# A nanobody against a START domain-containing protein

The target was a START domain-containing protein from *Sinomicrobium oceani*.

Target sequence: MNVLIINSLLCILALYNTSDIHQDEWKTVREENGVKISYRWVTSPKGKKAREMKAEFILNTDIPTVIAQFRNARNLIQWSVAAETCEIYPEADNTWETYICFDFPWPLRSRDLITQNELRVSGDTTVILMNSIPQSRPKVTGNKRISSYQAIWRFTPVSKKRIRVVHMVVTYDPPEFPRVLADPIIQNKFITSVERLRQQI

Starting nanobody, numbered sequentially along the chain: EVQLVESGGGLVQAGGSLGLSCSASGLTLSTNDVGWYRQAPGKQREFVARIFSDGYTYYADTVKGRFTISRDNAKNTVYLQMNSLKPEDTAVYYCSSEYTVRGEYWGQGTLVTVSS

Predicted complex (target, then binder):
């Protein structure tokens, strides 16, 4: 889930007339097992273009229960299919760091990610904000360190025991593989992870 | 650049109706969750109503049955129809595009005053 592959040729073709058209429009590419996955093009503050992924699904639970699945390394490893190892470093009641190593099948290499995470509440909505801090820990031989990663998890009640989950993620790291190869792998792992999360809560 | 602009606020008598609009530029409202919030003088901002990207709606108990949130995709606009208004509905009303990786976007607000 944490790797976006960007086709720079498509960015060049869209440059002159359409830079904002891709940025504002989500395109749904998959809707399976109650998980909707969409992409859009976005531009960084430095003018770099990247592709943002959005996933939307429902959980039959309450917000405190789902938050526990992100803040405990044992819980996180159990539901996140791509995660091979995970460490959580508490900082405060509403902030923590996560180290996670992803084991992806060929042609994707194993990757690792270090994030600073913050829990915020806005009205009835709870949000986990995630931002990469790649230099906070030494590199691990054999893994590609994800250097640019921004994500949110947004949890919104839709009834007493049901919540709507929206996950958005973007990386501005250069792509290593064509999207046709990487996208199905990432989407499949994400969809399976949601199925595991549903079983664990 | 994302901008949200609320309009339609004003003075209305108790029991009356008022319609608010939230127009967006730089963001497609039909594919995002959009919420209405309000803040009365001296109080914290509170949730009013939300329309999800799939069209489902959710309301605070204090407005359920009186307020209706809707969306016009062609105009990239979300509406809040407020009926049976009460003096306690007096507040500045804000629309929000809910949290994204770039934060949350808010409009400047529109004042609604309900006189008795």
């Amino acid at each position: 889930m944490n790797v976006l592959i960007i086709n720079s040729l498509l960015c060049i073709l869209a440059l002159y007339n359409t830079s904002d058209i891709h940025q504002d429009e989500w395109k749904t590419v998959r809707e399976e097992n109650g998980v909707k996955i969409s992409y859009r093009w976005v531009t960084s503050p430095k003018g770099k273009k990247a592709r943002e992924m959005k996933a939307e699904f429902i959980l039959n639970t309450d917000i405190p229960t789902v938050i526990a699945q992100f803040r405990n390394a044992r819980n996180l490893i159990q539901w996140s299919v791509a995660a091979e190892t995970c460490e959580i470093y508490p900082e405060a009641d509403n902030t923590w760091e996560t180290y996670i190593c992803f084991d992806f099948p060929w042609p994707l290499r194993s990757r690792d990610l270090i994030t600073q995470n913050e829990l915020r509440v806005s009205g009835d909505t709870t949000v986990i904000l995630m931002n990469s801090i790649p230099q906070s820990r030494p590199k691990v031989t054999g893994n590609k360190r994800i250097s640019s990663y921004q994500a949110i998890w947004r949890f919104t009640p839709v009834s007493k025991k049901r919540i709507r989950v929206v996950h958005m993620v973007v990386t501005y790291d250069p792509p290593e593989f064509p999207r046709v190869l990487a996208d199905p792998i990432i989407q499949n792992k994400f969809i399976t992870s949601v199925e595991r999360l549903r079983q664990q809560i | 650049e994302v901008q949200l602009v609320e309009s339609g606020g004003g003075l209305v008598q108790a029991g009356g109706s008022l319609g608010l609009s939230c127009s967006a530029s730089g963001l497609t409202l039909s594919t995002n969750d959009v919420g209405w919030y309000r803040q009365a003088p001296g109080k914290q901002r509170e949730f009013v109503a939300r329309i999800f990207s799939d069209g489902y709606t959710y309301y605070a108990d204090t407005v359920k049955g009186r307020f209706t949130i809707s969306r016009d995709n062609a105009k990239n606009t979300v509406y809040l129809q407020m009926n049976s208004l009460k003096p306690e509905d007096t507040a500045v009303y804000y629309c929000s595009s809910e949290y994204t990786v770039r934060g949350e976007y808010w409009g400047q607000g529109t004042l609604v005053t309900v006189s008795s």

Every structure and binding effect here was predicted from computer models, not measured.

## The CDR loops and the target's charges

Let's begin with Leu27Pro, Arg50Lys and Glu104Leu. The binder's Leu27 grazed target Asp24, Arg50 formed a salt bridge with target Asp124, and Glu104 hydrogen-bonded to target Ser122. Against the starting design, the predicted hold was far looser. No reliable pose emerged, although lysine preserved the positive charge.

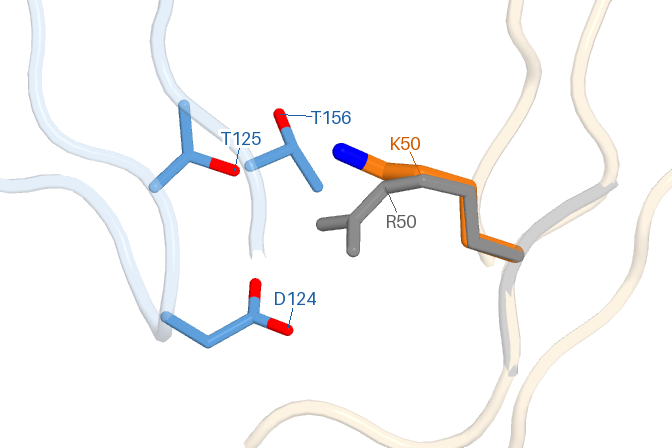
Arg50Lys is overlaid on the earlier pose near Asp124, Thr125 and Thr156, with the old side chain gray, the new one orange and target residues blue. Here and below, any dashes link polar atoms that lie close in one sampled model; only those that persist from model to model count as bonds in the text.

Next came Phe52Met and Glu98Ile. Phe52 lay against the target's Thr156, Val158 and Arg164, and Glu98 against its Arg154. With both mutations, predicted binding went down sharply. The placement was too uncertain to say why.

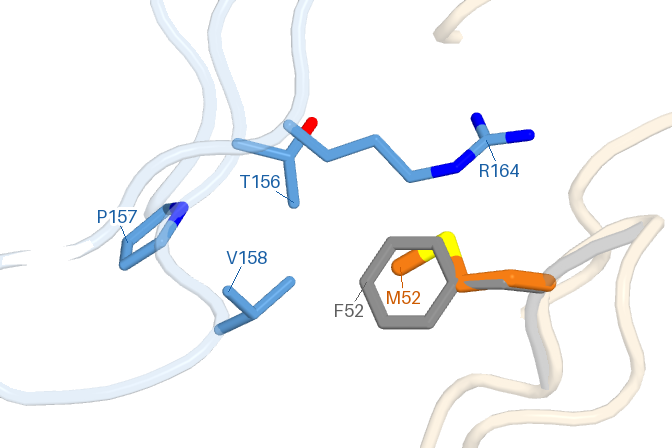
Phe52Met is overlaid on the earlier pose beside target Thr156, Val158 and Arg164.

Gly26Phe and Asp33Asn changed CDR1, where Gly26 brushed target Asp24 and Asp33 made salt bridges to target Arg154 and Arg164. The pair was predicted to be very harmful. No dependable pose remained, perhaps because neutral asparagine cannot supply that charge pairing.

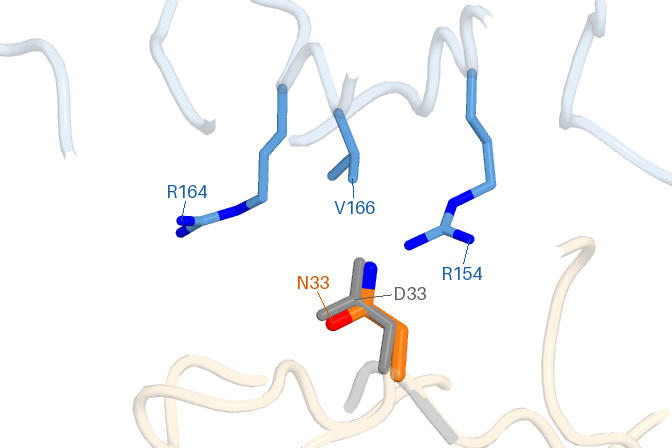
Asp33Asn is shown with target Arg154, Arg164 and Val166.

Asp33Asn returned with Arg50Leu and Thr100Ile, replacing both salt-bridging residues and a threonine resting on target Met168. The computed outlook was negative. The nanobody docked differently: Asn33 skimmed target Ile152, Leu50 had no lasting partner, and Ile100 met target Pro45, Gln150 and Tyr172. Losing the charged anchors may have let it wander.

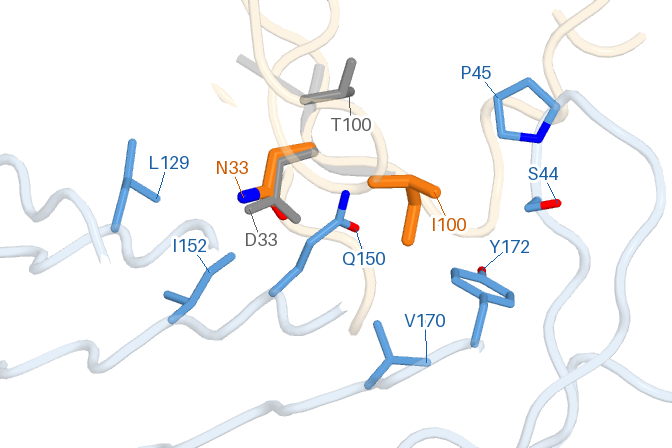
Thr100Ile and Asp33Asn are shown near target Pro45, Gln150, Ile152 and Tyr172, with the old binder overlaid on the new pose.

Arg50Thr and Thr100Phe revisited the contacts with target Asp124 and Met168. With these adopted, the target was expected to be held far more weakly. The model found no convincing arrangement; short, neutral threonine presumably could not stand in for arginine.

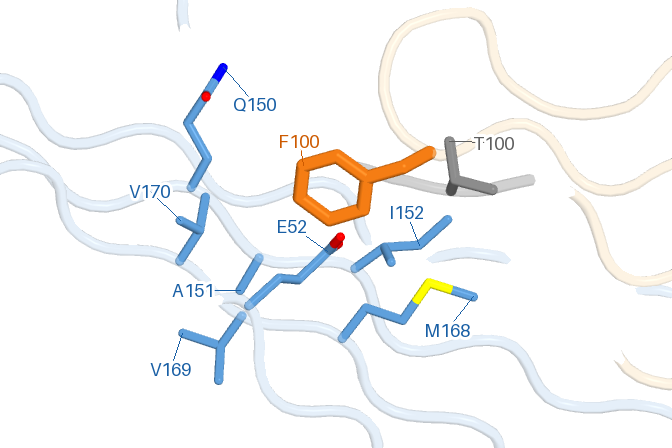
Thr100Phe is shown with target Glu52, Ile152 and Met168.

## CDR2 and CDR3 along the target's strands

Now consider Tyr99Gln, Arg102Lys and Glu104Ser. Tyr99 hydrogen-bonded to target Arg120 and lay on target Val127 and Leu129, while Arg102 paired with target Glu52 and Glu104 with target Ser122. Against the running best, still the starting design, the modelled grip was much looser. Without a trustworthy pose, the cause stayed open.

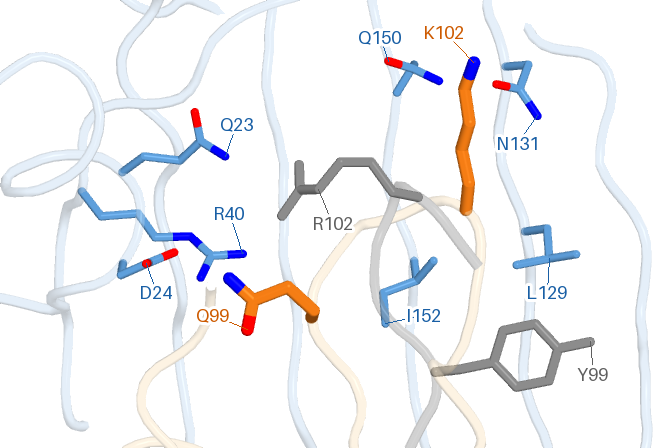
Tyr99Gln and Arg102Lys are overlaid on the earlier pose near target Arg40, Leu129, Gln150 and Ile152.

Then came Ser53Thr, Tyr58Thr and Thr100Ser. Ser53 hydrogen-bonded to the target's Glu56 and Arg164, Tyr58 leaned on its Val158, and Thr100 on its Met168. Predicted binding went up, making this the running best. Thr53 kept its hydroxyl and bonds, the smaller Thr58 and Ser100 touched only lightly, and binder Thr28 gained a hydrogen bond to target Glu25. Trimming may have eased the fit, though no mutation was tested alone.

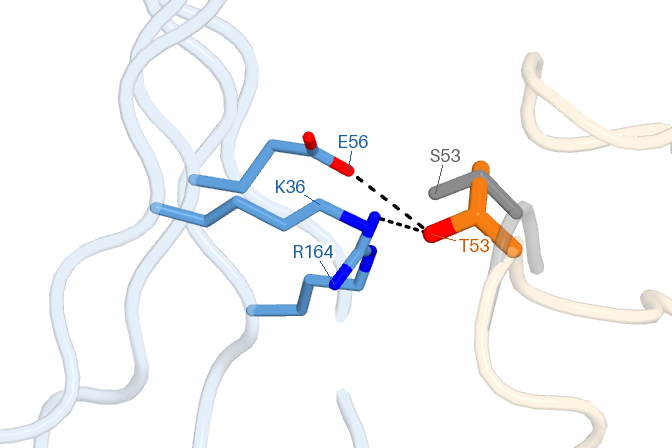
Ser53Thr is shown with target Lys36, Glu56 and Arg164.

On that background came Phe52Met, Tyr99Lys and Val101Ile. Phe52 covered target Thr156, Val158 and Arg164, Tyr99 by now had no stable partner, and Val101 sat on target Gln150, Ala151 and Met168. The combination was predicted to be beneficial and became the running best.

In a shifted pose, Met52 kept the same neighbors, Lys99 lay along target Leu129 and Ile152 despite the like charge of target Arg120, and Ile101 extended to target Ile152, Val169 and Val170. Binder Asp54 gained a salt bridge to target Arg164, and binder Tyr56 reached target Ile58. The broader contact plausibly helped. Notice that Phe52Met had earlier fared badly in different company.

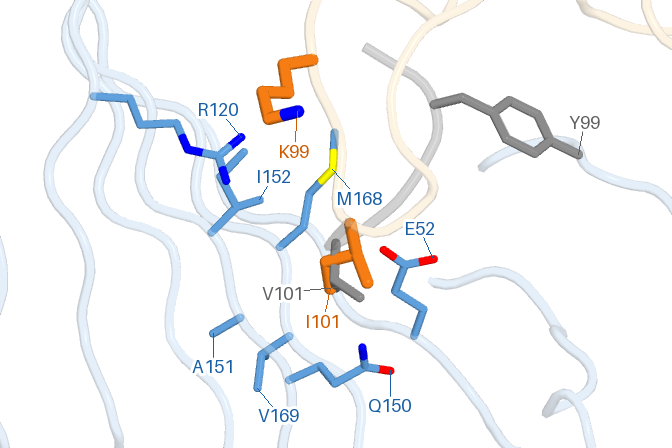
Val101Ile and Tyr99Lys are shown with target Arg120, Ile152, Met168 and Val169.

Met52Trp, Thr53Trp and Ile101Met altered the residues facing target Val158, Glu56 and Met168, respectively. The computed outlook was strongly negative. No credible pose appeared; adjacent tryptophans may have been too bulky, and position 53 lost its hydroxyl.

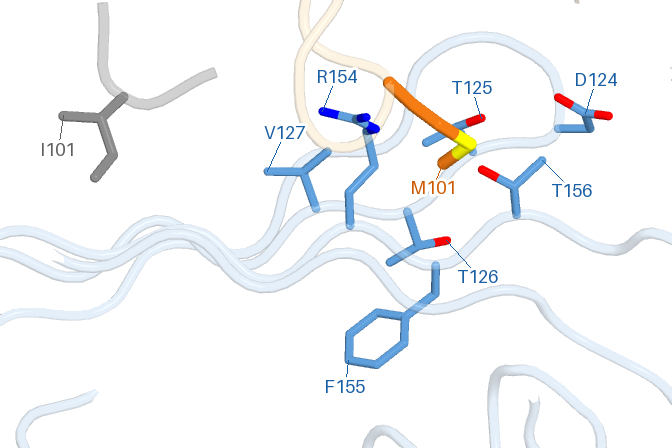
Ile101Met is overlaid on the earlier pose near target Asp124, Val127, Arg154 and Thr156.

## The contacts with Glu25, Trp26 and Asp124

Thr28Val and Arg50Leu replaced the hydrogen-bond partner of target Glu25 and the salt-bridge partner of target Asp124. The target was predicted to be held much more weakly. The docking was unresolved, but neither hydrocarbon side chain could offer those acids a polar partner.

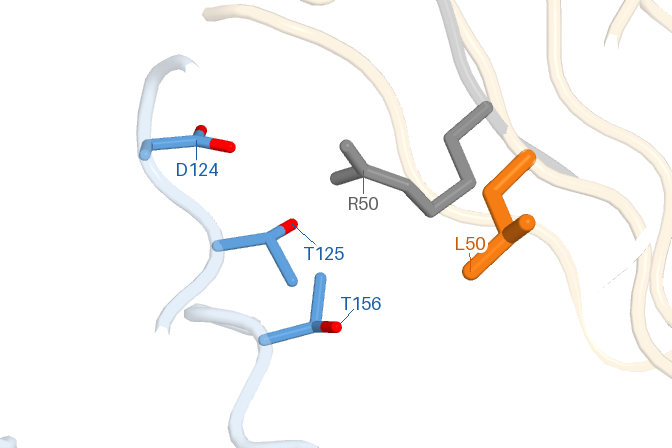
Arg50Leu is shown with target Asp124, Thr125 and Thr156.

Arg50Lys, Met52Ala and Thr53Val changed a CDR2 stretch that reached across the target from Asp124 and Thr125 to Val158, Glu56 and Arg164. Beside the running best, the predicted hold was far looser, with no reliable pose. Every mutant replacing Arg50 had lost ground, suggesting that its forked, hydrogen-bonding tip mattered beyond charge, though other mutations always came along.

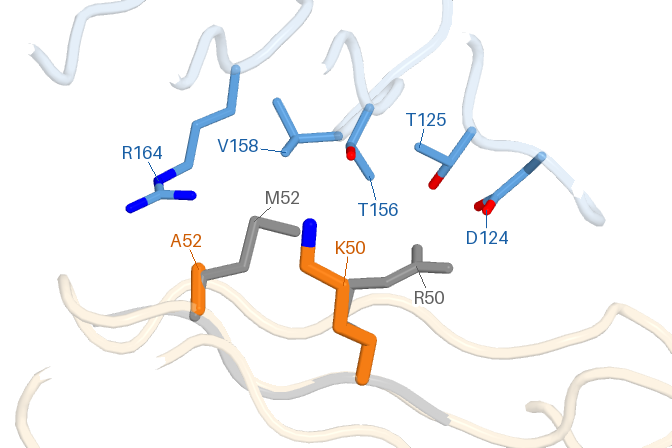
Arg50Lys and Met52Ala are overlaid on the earlier pose near target Asp124, Thr156, Val158 and Arg164.

Take Thr31Asn, Met52Phe and Arg102Leu. Thr31 rested on target Trp26, Met52 covered the patch around target Val158, and Arg102 now hydrogen-bonded to target Tyr172. Predicted binding dropped steeply. As the pose shifted, Phe52 kept the patch and Leu102 merely brushed target Gln150. Asn31 retained a backbone bond to target Lys54 but left Trp26, possibly for want of threonine's methyl group.

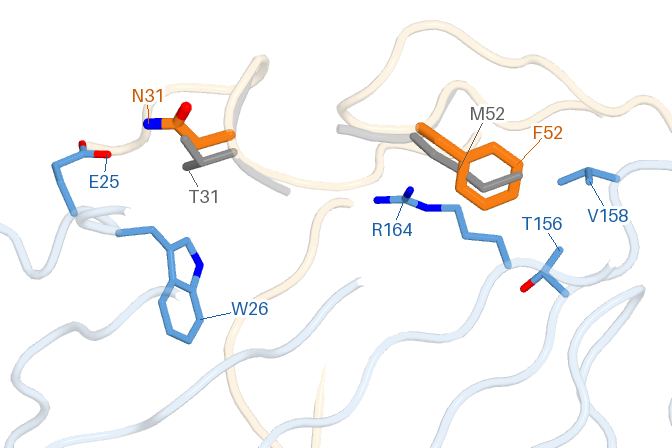
Met52Phe and Thr31Asn are shown with target Trp26, Thr156, Val158 and Arg164.

## CDR3 and the patch around Met168

Glu98Ile and Ile101Val replaced a glutamate against target Arg154 and an isoleucine spread over target Gln150 to Ile152 and Met168 to Val170. The pair was computed to be very harmful. Ile98 touched Arg154 and Met168, while Val101 lost Val170 but gained a backbone bond to target Glu52. The pose shifted, and binder Tyr56 lost target Ile58 and Arg162. Removing an acid beside Arg154 was a plausible cost.

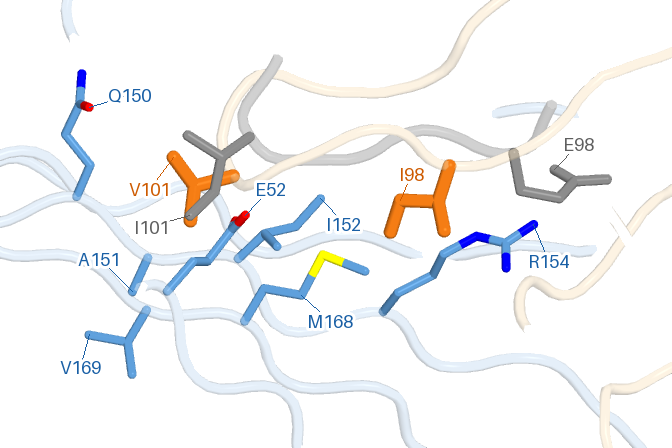
Ile101Val and Glu98Ile are shown with target Glu52, Arg154, Met168 and Val169.

Next were Tyr56Asn, Lys99Asn and Ile101Thr, at residues lying on target Ile58 and Val158, Leu129 and Ile152, and Met168, respectively. The predicted outlook was decidedly negative. No convincing pose formed, perhaps because short polar side chains covered these greasy surfaces poorly.

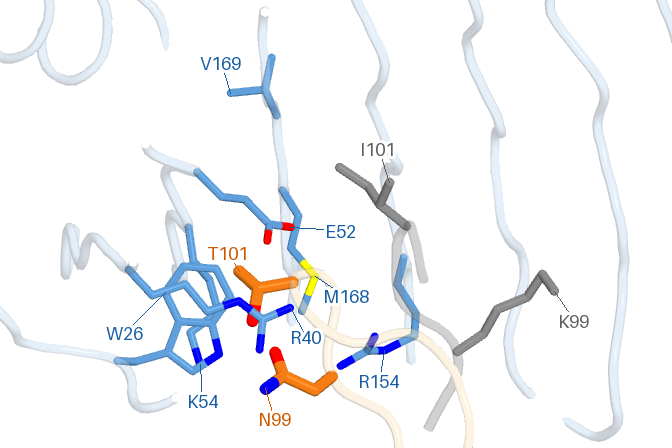
Ile101Thr and Lys99Asn are overlaid on the earlier pose near target Glu52, Lys54, Arg154 and Met168.

Ser100Val, Ile101Tyr and Arg102Glu changed the residues touching target Met168 and the arginine bonded to target Tyr172. The target was expected to be held far less tightly. The placement was uncertain, leaving added bulk and charge reversal as possible causes.

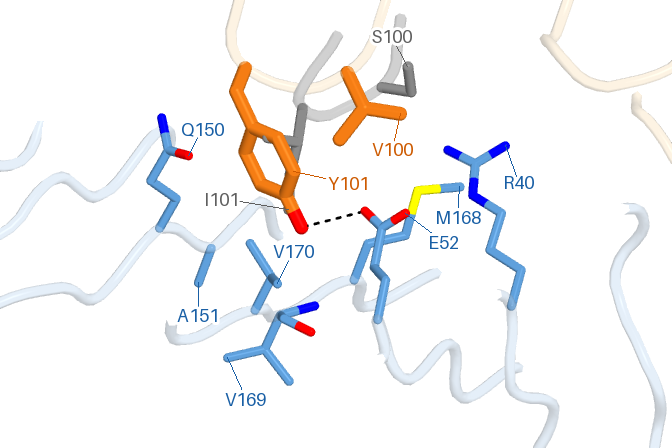
Ile101Tyr and Ser100Val are shown with target Arg40, Glu52, Met168 and Val170.

Ile101Val and Arg102Met again altered the contacts with the target's Met168 patch and Tyr172. Against the running best, the predicted hold was firmer, and this mutant took over. Val101 made the backbone bond to target Glu52, while Met102 only grazed target Gln150. In the shifted pose, binder Phe47 and Arg50 settled against target Asp124, although binder Asp33 lost target Arg154 and Arg50 lost target Thr125.

These exchanges don't fully explain the gain. But valine's presence here suggested that Glu98Ile had been the likelier problem when paired with it earlier.

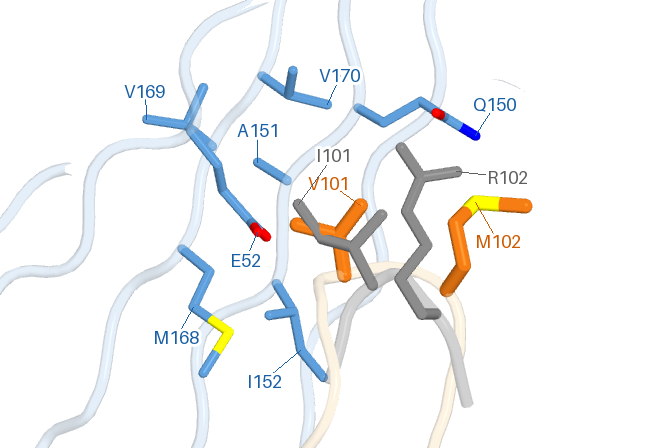
Ile101Val and Arg102Met are shown with target Glu52, Gln150, Met168 and Val169.

## The surfaces around Val158 and Trp26

From there came Met52Asp and Ser100Gly. Met52 covered target Thr156, Val158 and Arg164, and Ser100 lightly touched target Arg40, Glu52 and Met168. Predicted binding fell sharply. Asp52 formed a salt bridge with Arg164 but abandoned Thr156 and Val158, while Gly100 stayed marginal. The new charge pair apparently could not repay the lost nonpolar cover, though glycine may also have loosened the loop.

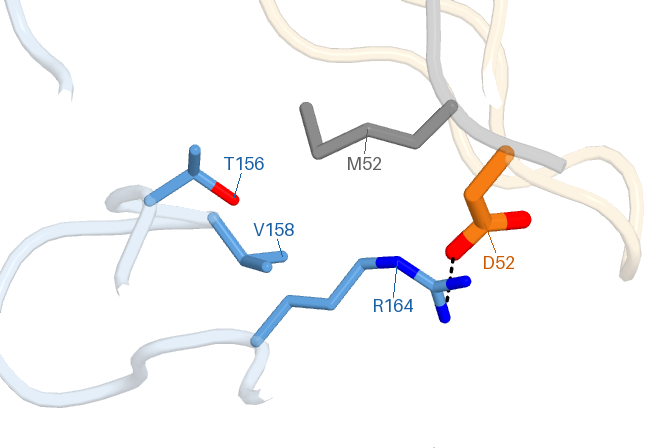
Met52Asp is shown with target Thr156, Val158 and Arg164.

Thr31Ser and Asn32Leu concerned target Trp26, which Thr31 leaned on and Asn32 hydrogen-bonded to. The pair was predicted to be harmful. Both replacements made only glancing contact, probably because serine lacked the methyl group and leucine the amide.

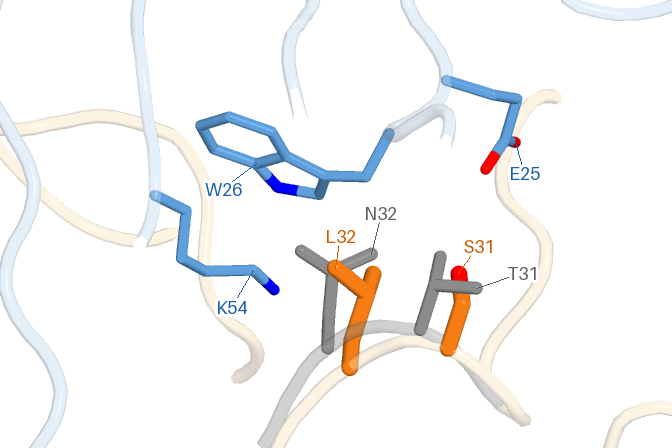
Thr31Ser and Asn32Leu are shown with target Glu25, Trp26 and Lys54.

## What this target wants

The overall best was the Ile101Val, Arg102Met mutant, confidently modelled and predicted to bind far better than the start. With Val101 restored, it carried Phe52Met, Ser53Thr, Tyr58Thr, Tyr99Lys, Thr100Ser and Arg102Met.

Final sequence: EVQLVESGGGLVQAGGSLGLSCSASGLTLSTNDVGWYRQAPGKQREFVARIMTDGYTTYADTVKGRFTISRDNAKNTVYLQMNSLKPEDTAVYYCSSEKSVMGEYWGQGTLVTVSS

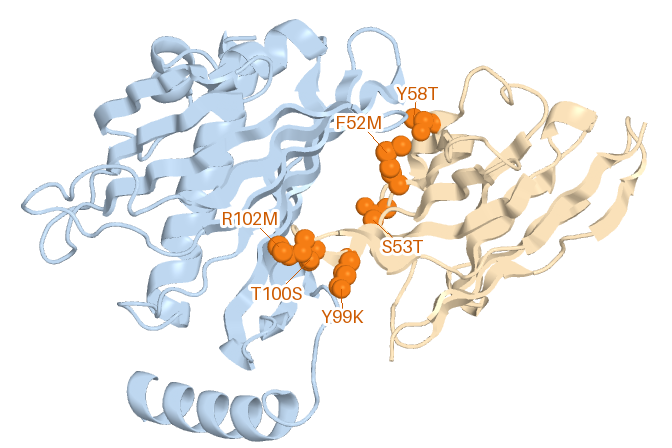
The final complex shows the target in pale blue, the binder in pale orange and side chains differing from the start as orange spheres.

The predictions favored complementary charges: binder Arg50 against target Asp124, binder Asp33 and Asp54 against target Arg164, and binder Glu98 against target Lys54 and Arg154. They favored small polar binder residues, with Thr28, Thr31 and Asn32 at target Glu25 and Trp26, Thr53 at target Glu56 and Arg164, and Thr58 at target Asp124.

They also favored nonpolar cover: binder Met52 and Tyr56 around target Val158, and valine or isoleucine at binder position 101 over target Met168, beside a small Ser100. Binder Lys99 and Val101 added backbone bonds to target Arg40 and Glu52.

Since mutations always came in groups, these preferences are inferences. On that basis, the predictions argued against replacing binder Arg50, even with lysine, neutralizing Asp33 or Glu98, putting an acid at position 52, or crowding positions 52, 53, 100 and 101 with larger aromatic rings.